Q: The target is a MarR family transcriptional regulator from Nocardioides: MARQGWNEIGRLFVQELLAQTSTGEATALTVADSIDMDEAESANLMAWLAGERLVCEVENPDASYCDPYTTGPIVATARGRAFAESGMVPDGPAMGWPNAWDQLSKSW

The starting minibinder has 70 residues: RRRKNYTDEDFLNYMGGEAYYLIMEARRNGGVSDELIEEHADFAMRLFEIPPEKKEKLLKLVREIIELFA

Folding the sequences together gives this model.
């Protein structure tokens, strides 16, 4: 699936995450349920969000890694907040990045 | 608690984000060590239960994308 589609749905996810964390705790499940996202789609999106460091685990706020399949509380990172506000991932590598990784990883 | 139904698509989506992170670290710091690349690859492989014999293939992909975009 193209990463461009993930930007749009990922923005909705992170916006809802920010809304839920403003009043309490949120998990990937509670956010996905709120935006009517099914479990398979939310799992793929979380892999992308965690990899891009747009979200992180509350238990590991300063870790350089984020478990994309955590069932525990999550929050948006500073990168995630900027992403939710603008709709674009901050500090993107260069034009062609998403397609280049897709092409290279086809040999996997 | 972890989900047990990881797919190759899930792994590649995650690794794309890891590669992006490593590219940005390389740009910020004027390079990225092989040690850091392997650390992130090892973490992802353990998380997604990737067979260890595929590590060299993963590192080749990650190093290539870093070369292209860092």
């Amino acid at each position: 699936m193209a990463r461009q589609g993930w930007n749009e749905i990922g923005r909705l996810f992170v916006q809802e995450l920010l809304a839920q964390t403003s009043t309490g705790e949120a998990t990937a499940l509670t956010v996905a349920d709120s935006i009517d996202m099914d479990e398979a789609e939310s799992a793929n999106l979380m892999a992308w969000l965690a990899g891009e460091r747009l979200v992180c685990e509350v238990e590991n706020p300063d870790a350089s890694y984020c478990d994309p399949y955590t069932t525990g509380p999550i929050v948006a990172t500073a990168r995630g907040r900027a992403f939710a506000e603008s709709g674009m991932v901050p500090d993107g590598p260069a034009m062609g990045w998403p397609n280049a990784w897709d092409q290279l990883s086809k040999s996997w | 608690r972890r989900r047990k139904n990881y797919t190759d698509e899930d792994f590649l989506n995650y690794m794309g984000g890891e590669a992006y992170y490593l590219i940005m670290e390389a740009r910020r710091n004027g390079g990225v060590s092989d040690e850091l690349i392997e650390e992130h690859a090892d973490f992802a492989m353990r998380l997604f239960e990737i067979p260890p014999e595929k590590k060299e293939k993963l590192l080749k992909l990650v190093r290539e994308i870093i070369e292209l975009f860092a």

Where do they meet?

A: The three-helix binder covers the target's Ala47 to Arg53, its loop from Tyr65 to Tyr69, and a C-terminal stretch bearing Trp97, Trp101 and Trp108. All structures and outcomes here are computed, not measured. Edited residues are always the binder's, and the partners they touch are the target's.

Q: In helix 1, Tyr14 touches Ala47, Gly51 and Pro68, Gly17 grazes Gly51 and Glu52, and Glu18 pairs with Arg53. Do asparagine, threonine and histidine in their respective places raise binding?

A: They do, by prediction, and this variant becomes the incumbent. The pose shifts: Asn14 meets Asn44, Thr17 hydrogen-bonds to Asn44 and rests against Ala47 and Trp48, and His18 bonds to Tyr69 and Ala43's backbone. These polar contacts probably help, though no single edit can be credited.

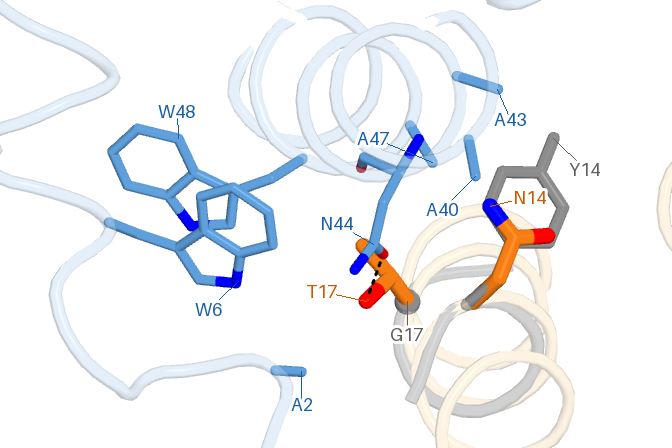
Asn14 and Thr17 near target Asn44 and Trp48, with the old binder overlaid on the new pose (old side chains gray, new orange, target blue). These views use one predicted model apiece and draw its polar contacts as dashes; the discussion ignores those that don't recur across predictions.

Q: Arg28, in helix 1, bonds to Gly51's backbone and lies against the like-charged Arg53. Is weaker binding predicted with tyrosine in its place?

A: Yes, weaker binding is predicted. Tyrosine keeps the Arg53 contact but loses the backbone bond, which may matter more than relieving repulsion.

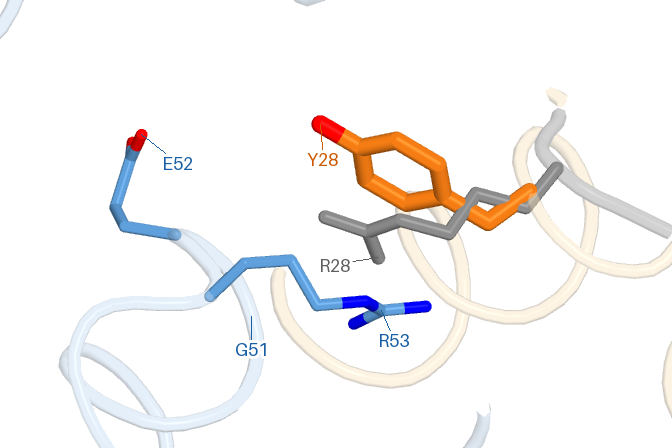
Tyrosine in place of Arg28, near target Gly51 and Arg53.

Q: Leu12 in helix 1 contacts Trp101, Ser105 and Trp108; Phe69 in helix 3 touches Gly96, Trp97 and Ala100. What does tyrosine in place of both do to the interaction?

A: It loosens greatly in the prediction, leaving no reliable pose. Added bulk or hydroxyls may fit this largely nonpolar surface poorly.

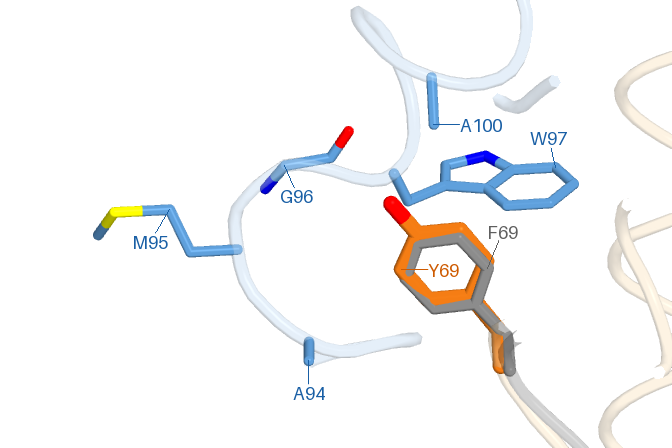
Tyrosine in place of Phe69, near target Trp97 and Ala100.

Q: Glu39, in helix 2, has no lasting contact. Would tyrosine in its place be a step backward?

A: No, a predicted step forward, and it is kept. Tyr39 lies against Asp67 and hydrogen-bonds to it, plausibly suiting that acid better than another negative charge.

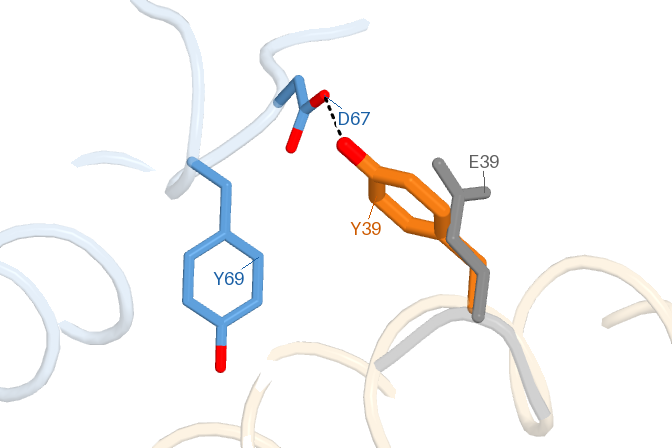
Tyrosine in place of Glu39, near target Asp67 and Tyr69.

Q: Asn14 only skims the target around Asn44, Glu25 pairs with Arg53, and helix 3's Leu61 touches Trp101 and Leu104. How do methionine, tyrosine and serine, respectively, alter recognition?

A: Modelled recognition worsens sharply. Met14 touches Asn44, Tyr25 reaches Tyr65, and Ser61 bonds to Ser107, apparently poor compensation for a lost salt bridge and hydrophobic packing.

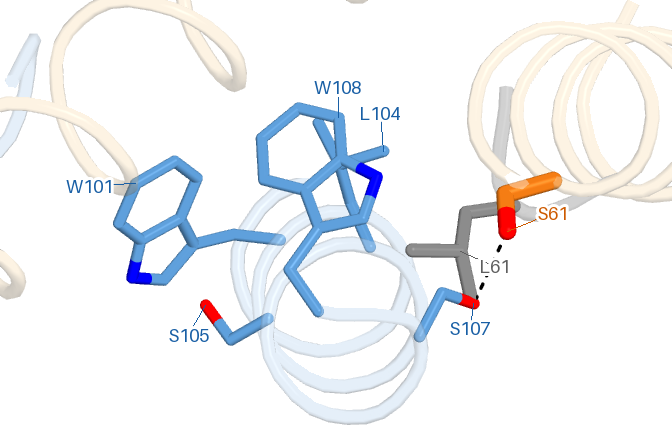
Serine in place of Leu61, near target Trp101 and Ser107.

Q: Arg1 touches Glu39, Ala44 in helix 2 brushes Tyr69, and Leu58 in helix 3 meets Trp108. How does a variant with leucine, tyrosine and phenylalanine, respectively, rank against the incumbent?

A: Below it in predicted binding. Leu1 adds contacts around Leu29 and Phe58 keeps Trp108, but Tyr44 finds no stable partner. Binder Thr17 and His18 lose hydrogen bonds, which may explain the decline.

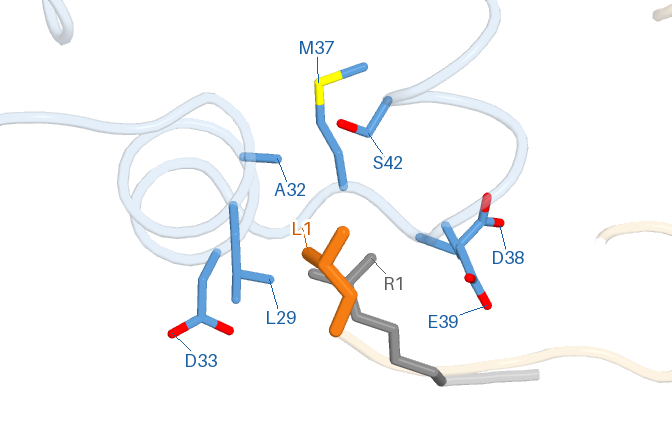
Leucine in place of Arg1, near target Leu29 and Glu39, with the old binder overlaid on the new pose.

Q: Asp8 touches Trp108, His18 bonds to Ala43 and Tyr69, and helix 3's Ile65 sits against Ala100, Trp101 and Leu104. Do isoleucine, valine and tyrosine, respectively, raise binding?

A: They don't; predicted binding falls steeply. Ile8 and Val18 hardly reach the target, and binder Tyr65 loses Ala100. Valine cannot replace histidine's hydrogen bonds, one likely cause.

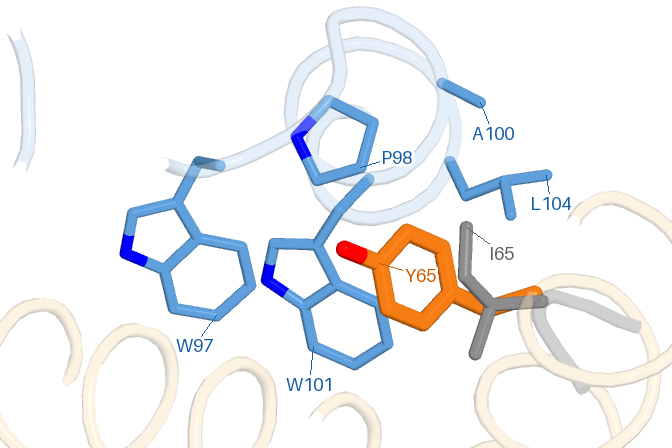
Tyrosine in place of Ile65, near target Trp101 and Leu104.

Q: Ala44 brushes Tyr69, and Leu61 touches Trp101 and Leu104. Is weaker binding expected with glycine in place of Ala44 and methionine in place of Leu61?

A: No, better binding is expected, and both edits carry forward. Gly44 still only grazes Tyr69, while Met61 adds Ser105 and Trp108, and binder Asn14 gains a bond to Tyr69. Flexible methionine may fit well between the tryptophans, though its share isn't isolated.

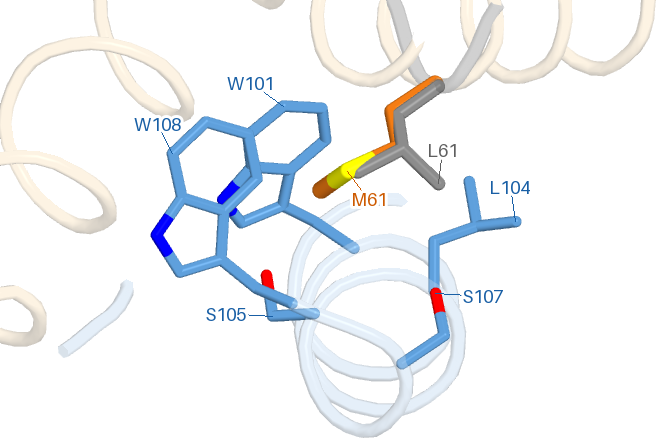
Methionine in place of Leu61, near target Trp101 and Trp108.

Q: Asn13, in helix 1, skims Met1 and Asn44. What does aspartate in its place do to the interaction?

A: It is predicted to loosen it. Asp13 remains peripheral, and the contacts offer no clear explanation.

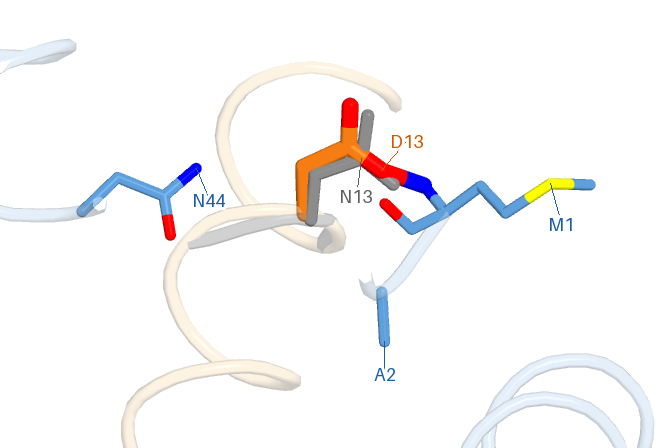
Aspartate in place of Asn13, near target Met1 and Asn44.

Q: Arg28 contacts Gly51 and Arg53, helix 2's Phe43 touches Tyr69, and Ile65 meets Ala100, Trp101 and Leu104. Would tyrosine, lysine and leucine, respectively, be a step backward?

A: No, the prediction is more like standing still, so the incumbent stays. Tyr28 trades Gly51 for Ser64, while Lys43 and Leu65 keep the old partners, perhaps because both offer nonpolar carbons.

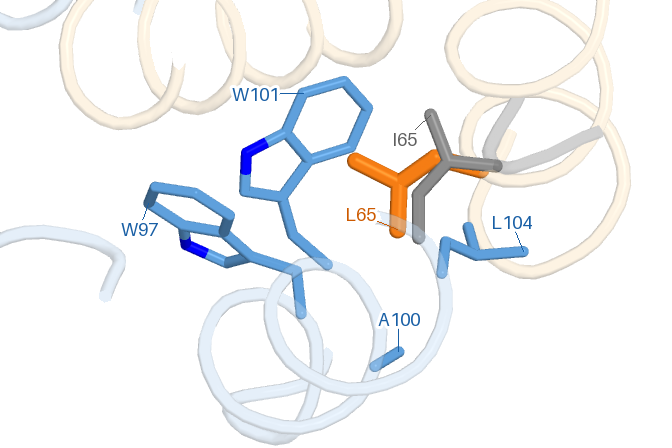
Leucine in place of Ile65, near target Trp101 and Leu104.

Q: How does tyrosine alone in place of Arg28, with its Gly51 bond, alter this incumbent's recognition?

A: Computed recognition worsens. Tyr28 touches Arg53 and Ser64, which seemingly cannot repay the lost bond.

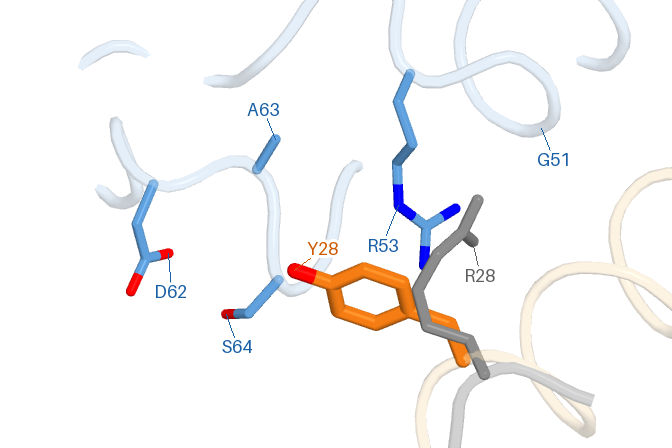
Tyrosine in place of Arg28, near target Arg53 and Ser64.

Q: In helix 1, Tyr20 bonds to Glu52 and touches Trp48, Pro93 and Trp97; Met24 meets Gly51 and Pro93; Arg28 bonds to Gly51. Where does a variant with glutamine, glutamate and lysine, respectively, rank?

A: Far below the incumbent in predicted binding, without a dependable pose. Replacing ring and methionine with polar groups probably strips away important packing.

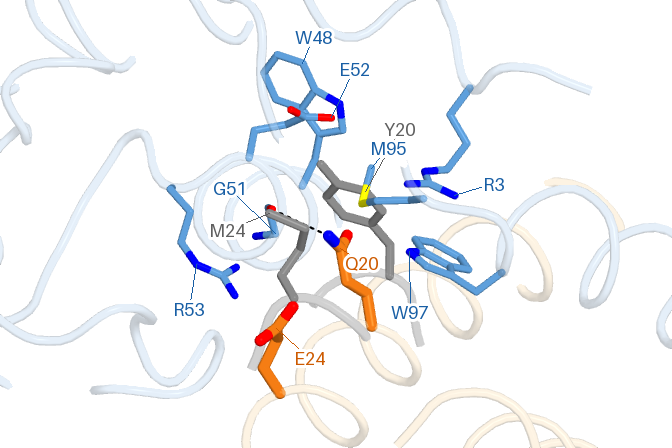
Glutamine in place of Tyr20 and glutamate in place of Met24, near target Trp48, Glu52 and Trp97.

Q: Does binding rise with tyrosine in place of Arg28, by Gly51 and Arg53, plus leucine in place of Ile65, by Trp101?

A: It doesn't; predicted binding is flat. Tyr28 touches Arg53 and Ser64, and Leu65 keeps isoleucine's partners. Leucine seems to offset tyrosine's cost, for reasons the contacts don't reveal.

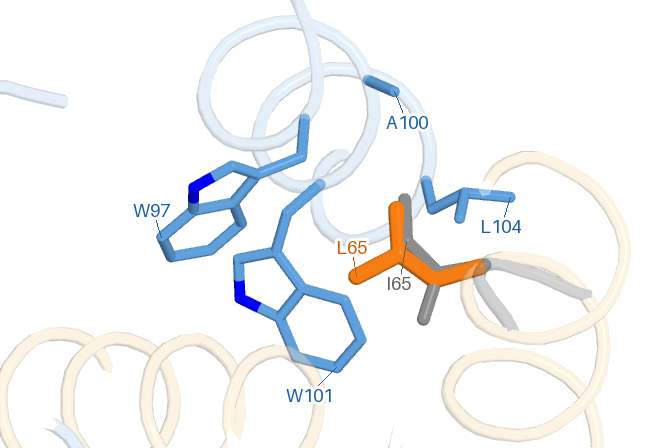
Leucine in place of Ile65, near target Ala100 and Trp101.

Q: Asn29 in helix 1 has no regular partner, and Leu58 touches Trp108. Is weaker binding predicted with histidine and methionine, respectively?

A: Yes, weaker binding is predicted. His29 bonds to Ser64's backbone and Met58 adds Trp101, but binder Tyr20 loses Pro93 and binder Tyr39 loses Tyr69, possibly outweighing those gains.

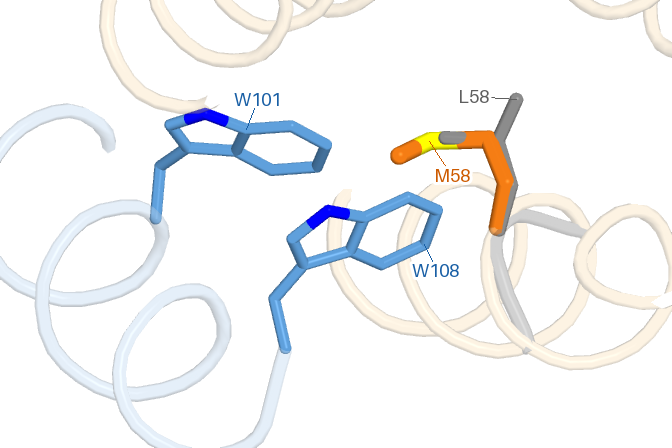
Methionine in place of Leu58, near target Trp101 and Trp108.

Q: Tyr6, in the opening loop, touches Ala40, while Phe11 and Lys54 flank Trp108. What do isoleucine in place of both aromatics and glutamine in place of Lys54 do?

A: They greatly loosen the modelled interaction, and no trustworthy pose emerges. Shorter side chains may leave Ala40 and Trp108 poorly covered.

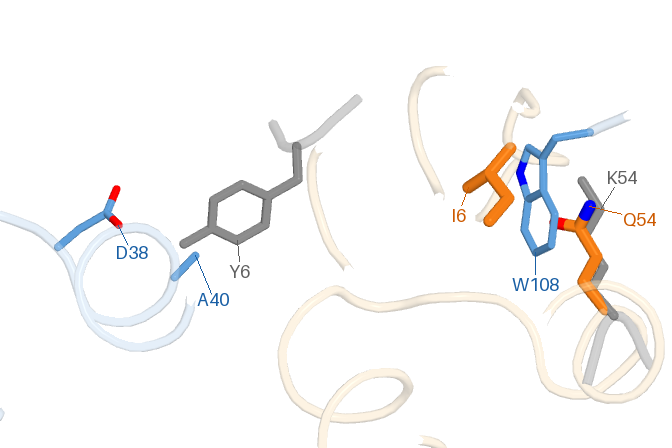
Isoleucine in place of Tyr6 and glutamine in place of Lys54, overlaid on the earlier pose near target Ala40 and Trp108.

Q: Arg3, in that loop, lacks a stable contact, and Ile65 meets Ala100, Trp101 and Leu104. Would glycine and leucine, respectively, be a step backward?

A: No, predicted binding holds level, and the incumbent stays. Gly3 remains free and Leu65 keeps the same partners, so little seems to change at either position.

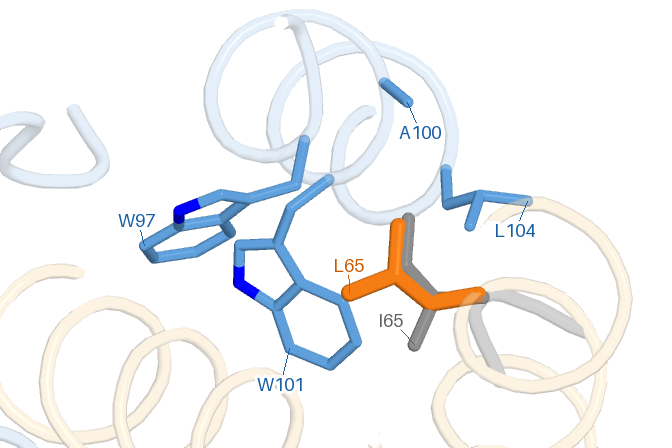
Leucine in place of Ile65, near target Ala100 and Leu104.

Q: How is recognition altered by aspartate in place of Asn13, which skims Met1 and Asn44, plus tyrosine in place of Arg28, which bonds to Gly51?

A: Predicted recognition worsens markedly, although Asp13 pairs with target Arg3 and bonds to Asn44, and Tyr28 reaches Ser64. Each edit is unfavorable alone, and their costs appear to accumulate.

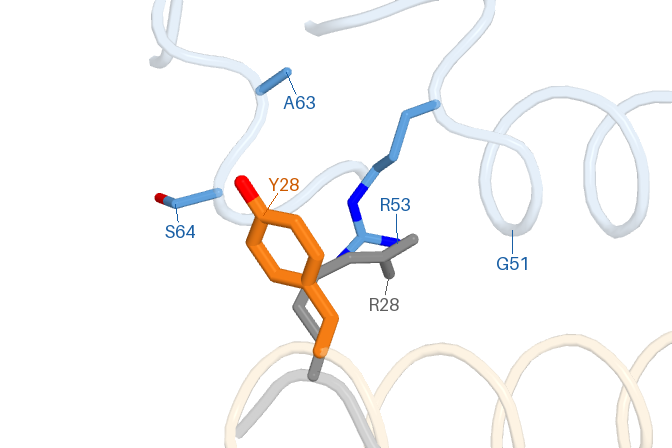
Tyrosine in place of Arg28, near target Gly51 and Ser64.

Q: Asn14 bonds to Tyr69 and Asn44's backbone, Tyr20 to Glu52, and Tyr21 to Cys66's backbone. How does a variant with tyrosine, methionine and phenylalanine, respectively, rank?

A: Far below the incumbent in predicted binding. Much of the packing survives, and Tyr14 still bonds to Tyr69, but the other three hydrogen bonds vanish, the likely cost.

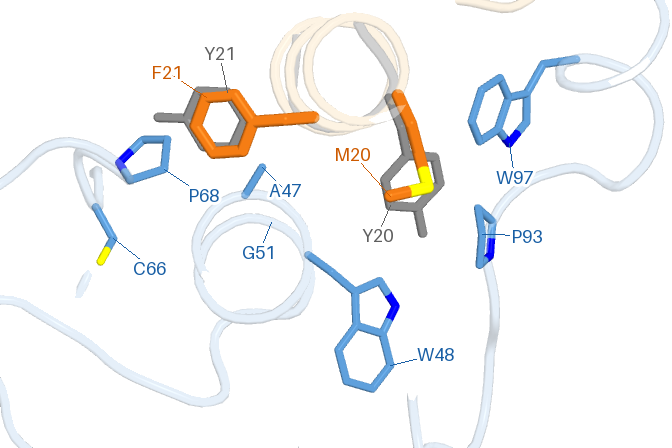
Methionine in place of Tyr20 and phenylalanine in place of Tyr21, near target Trp48, Cys66 and Trp97.

Q: Which design is best overall?

A: The incumbent carrying Asn14, Thr17, His18, Tyr39, Gly44 and Met61, confidently modelled and predicted to bind far better than the start: RRRKNYTDEDFLNNMGTHAYYLIMEARRNGGVSDELIEYHADFGMRLFEIPPEKKEKLLKMVREIIELFA

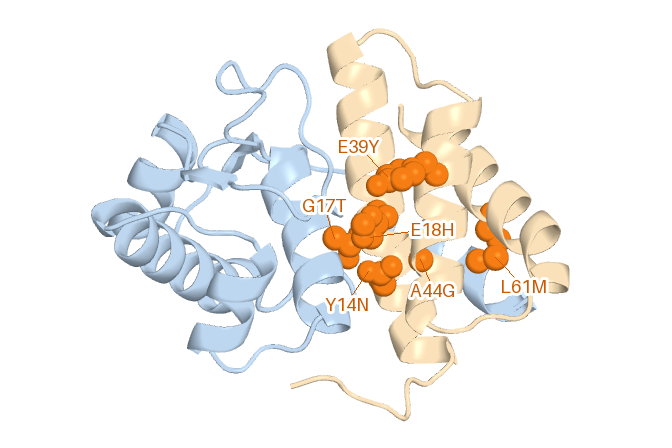
The final complex, target pale blue and binder pale orange, with changed side chains as orange spheres.

Q: What does this target want from a binder?

A: The predictions favor compact hydrogen-bonding side chains at binder positions 14, 17 and 18, facing target Ala43, Asn44 and Tyr69. They favor tyrosines that both pack and bond: 20 to Glu52, 21 to Cys66 and 39 to Asp67. Binder Glu25 pairs with Arg53, and Arg28 bonds to Gly51's backbone.

The target's C-terminal tryptophans appear to want nonpolar cover from binder Phe11, Leu12, Leu58, Met61 and Phe69, with isoleucine or leucine at 65.

The predictions argue against aspartate at 13 and, unless Leu65 accompanies it, tyrosine at 28. Less certainly, since those edits come in groups, they discourage polar replacements at 20, 24 and 61, tyrosine at 12, 65 or 69, and giving up established hydrogen bonds for extra packing.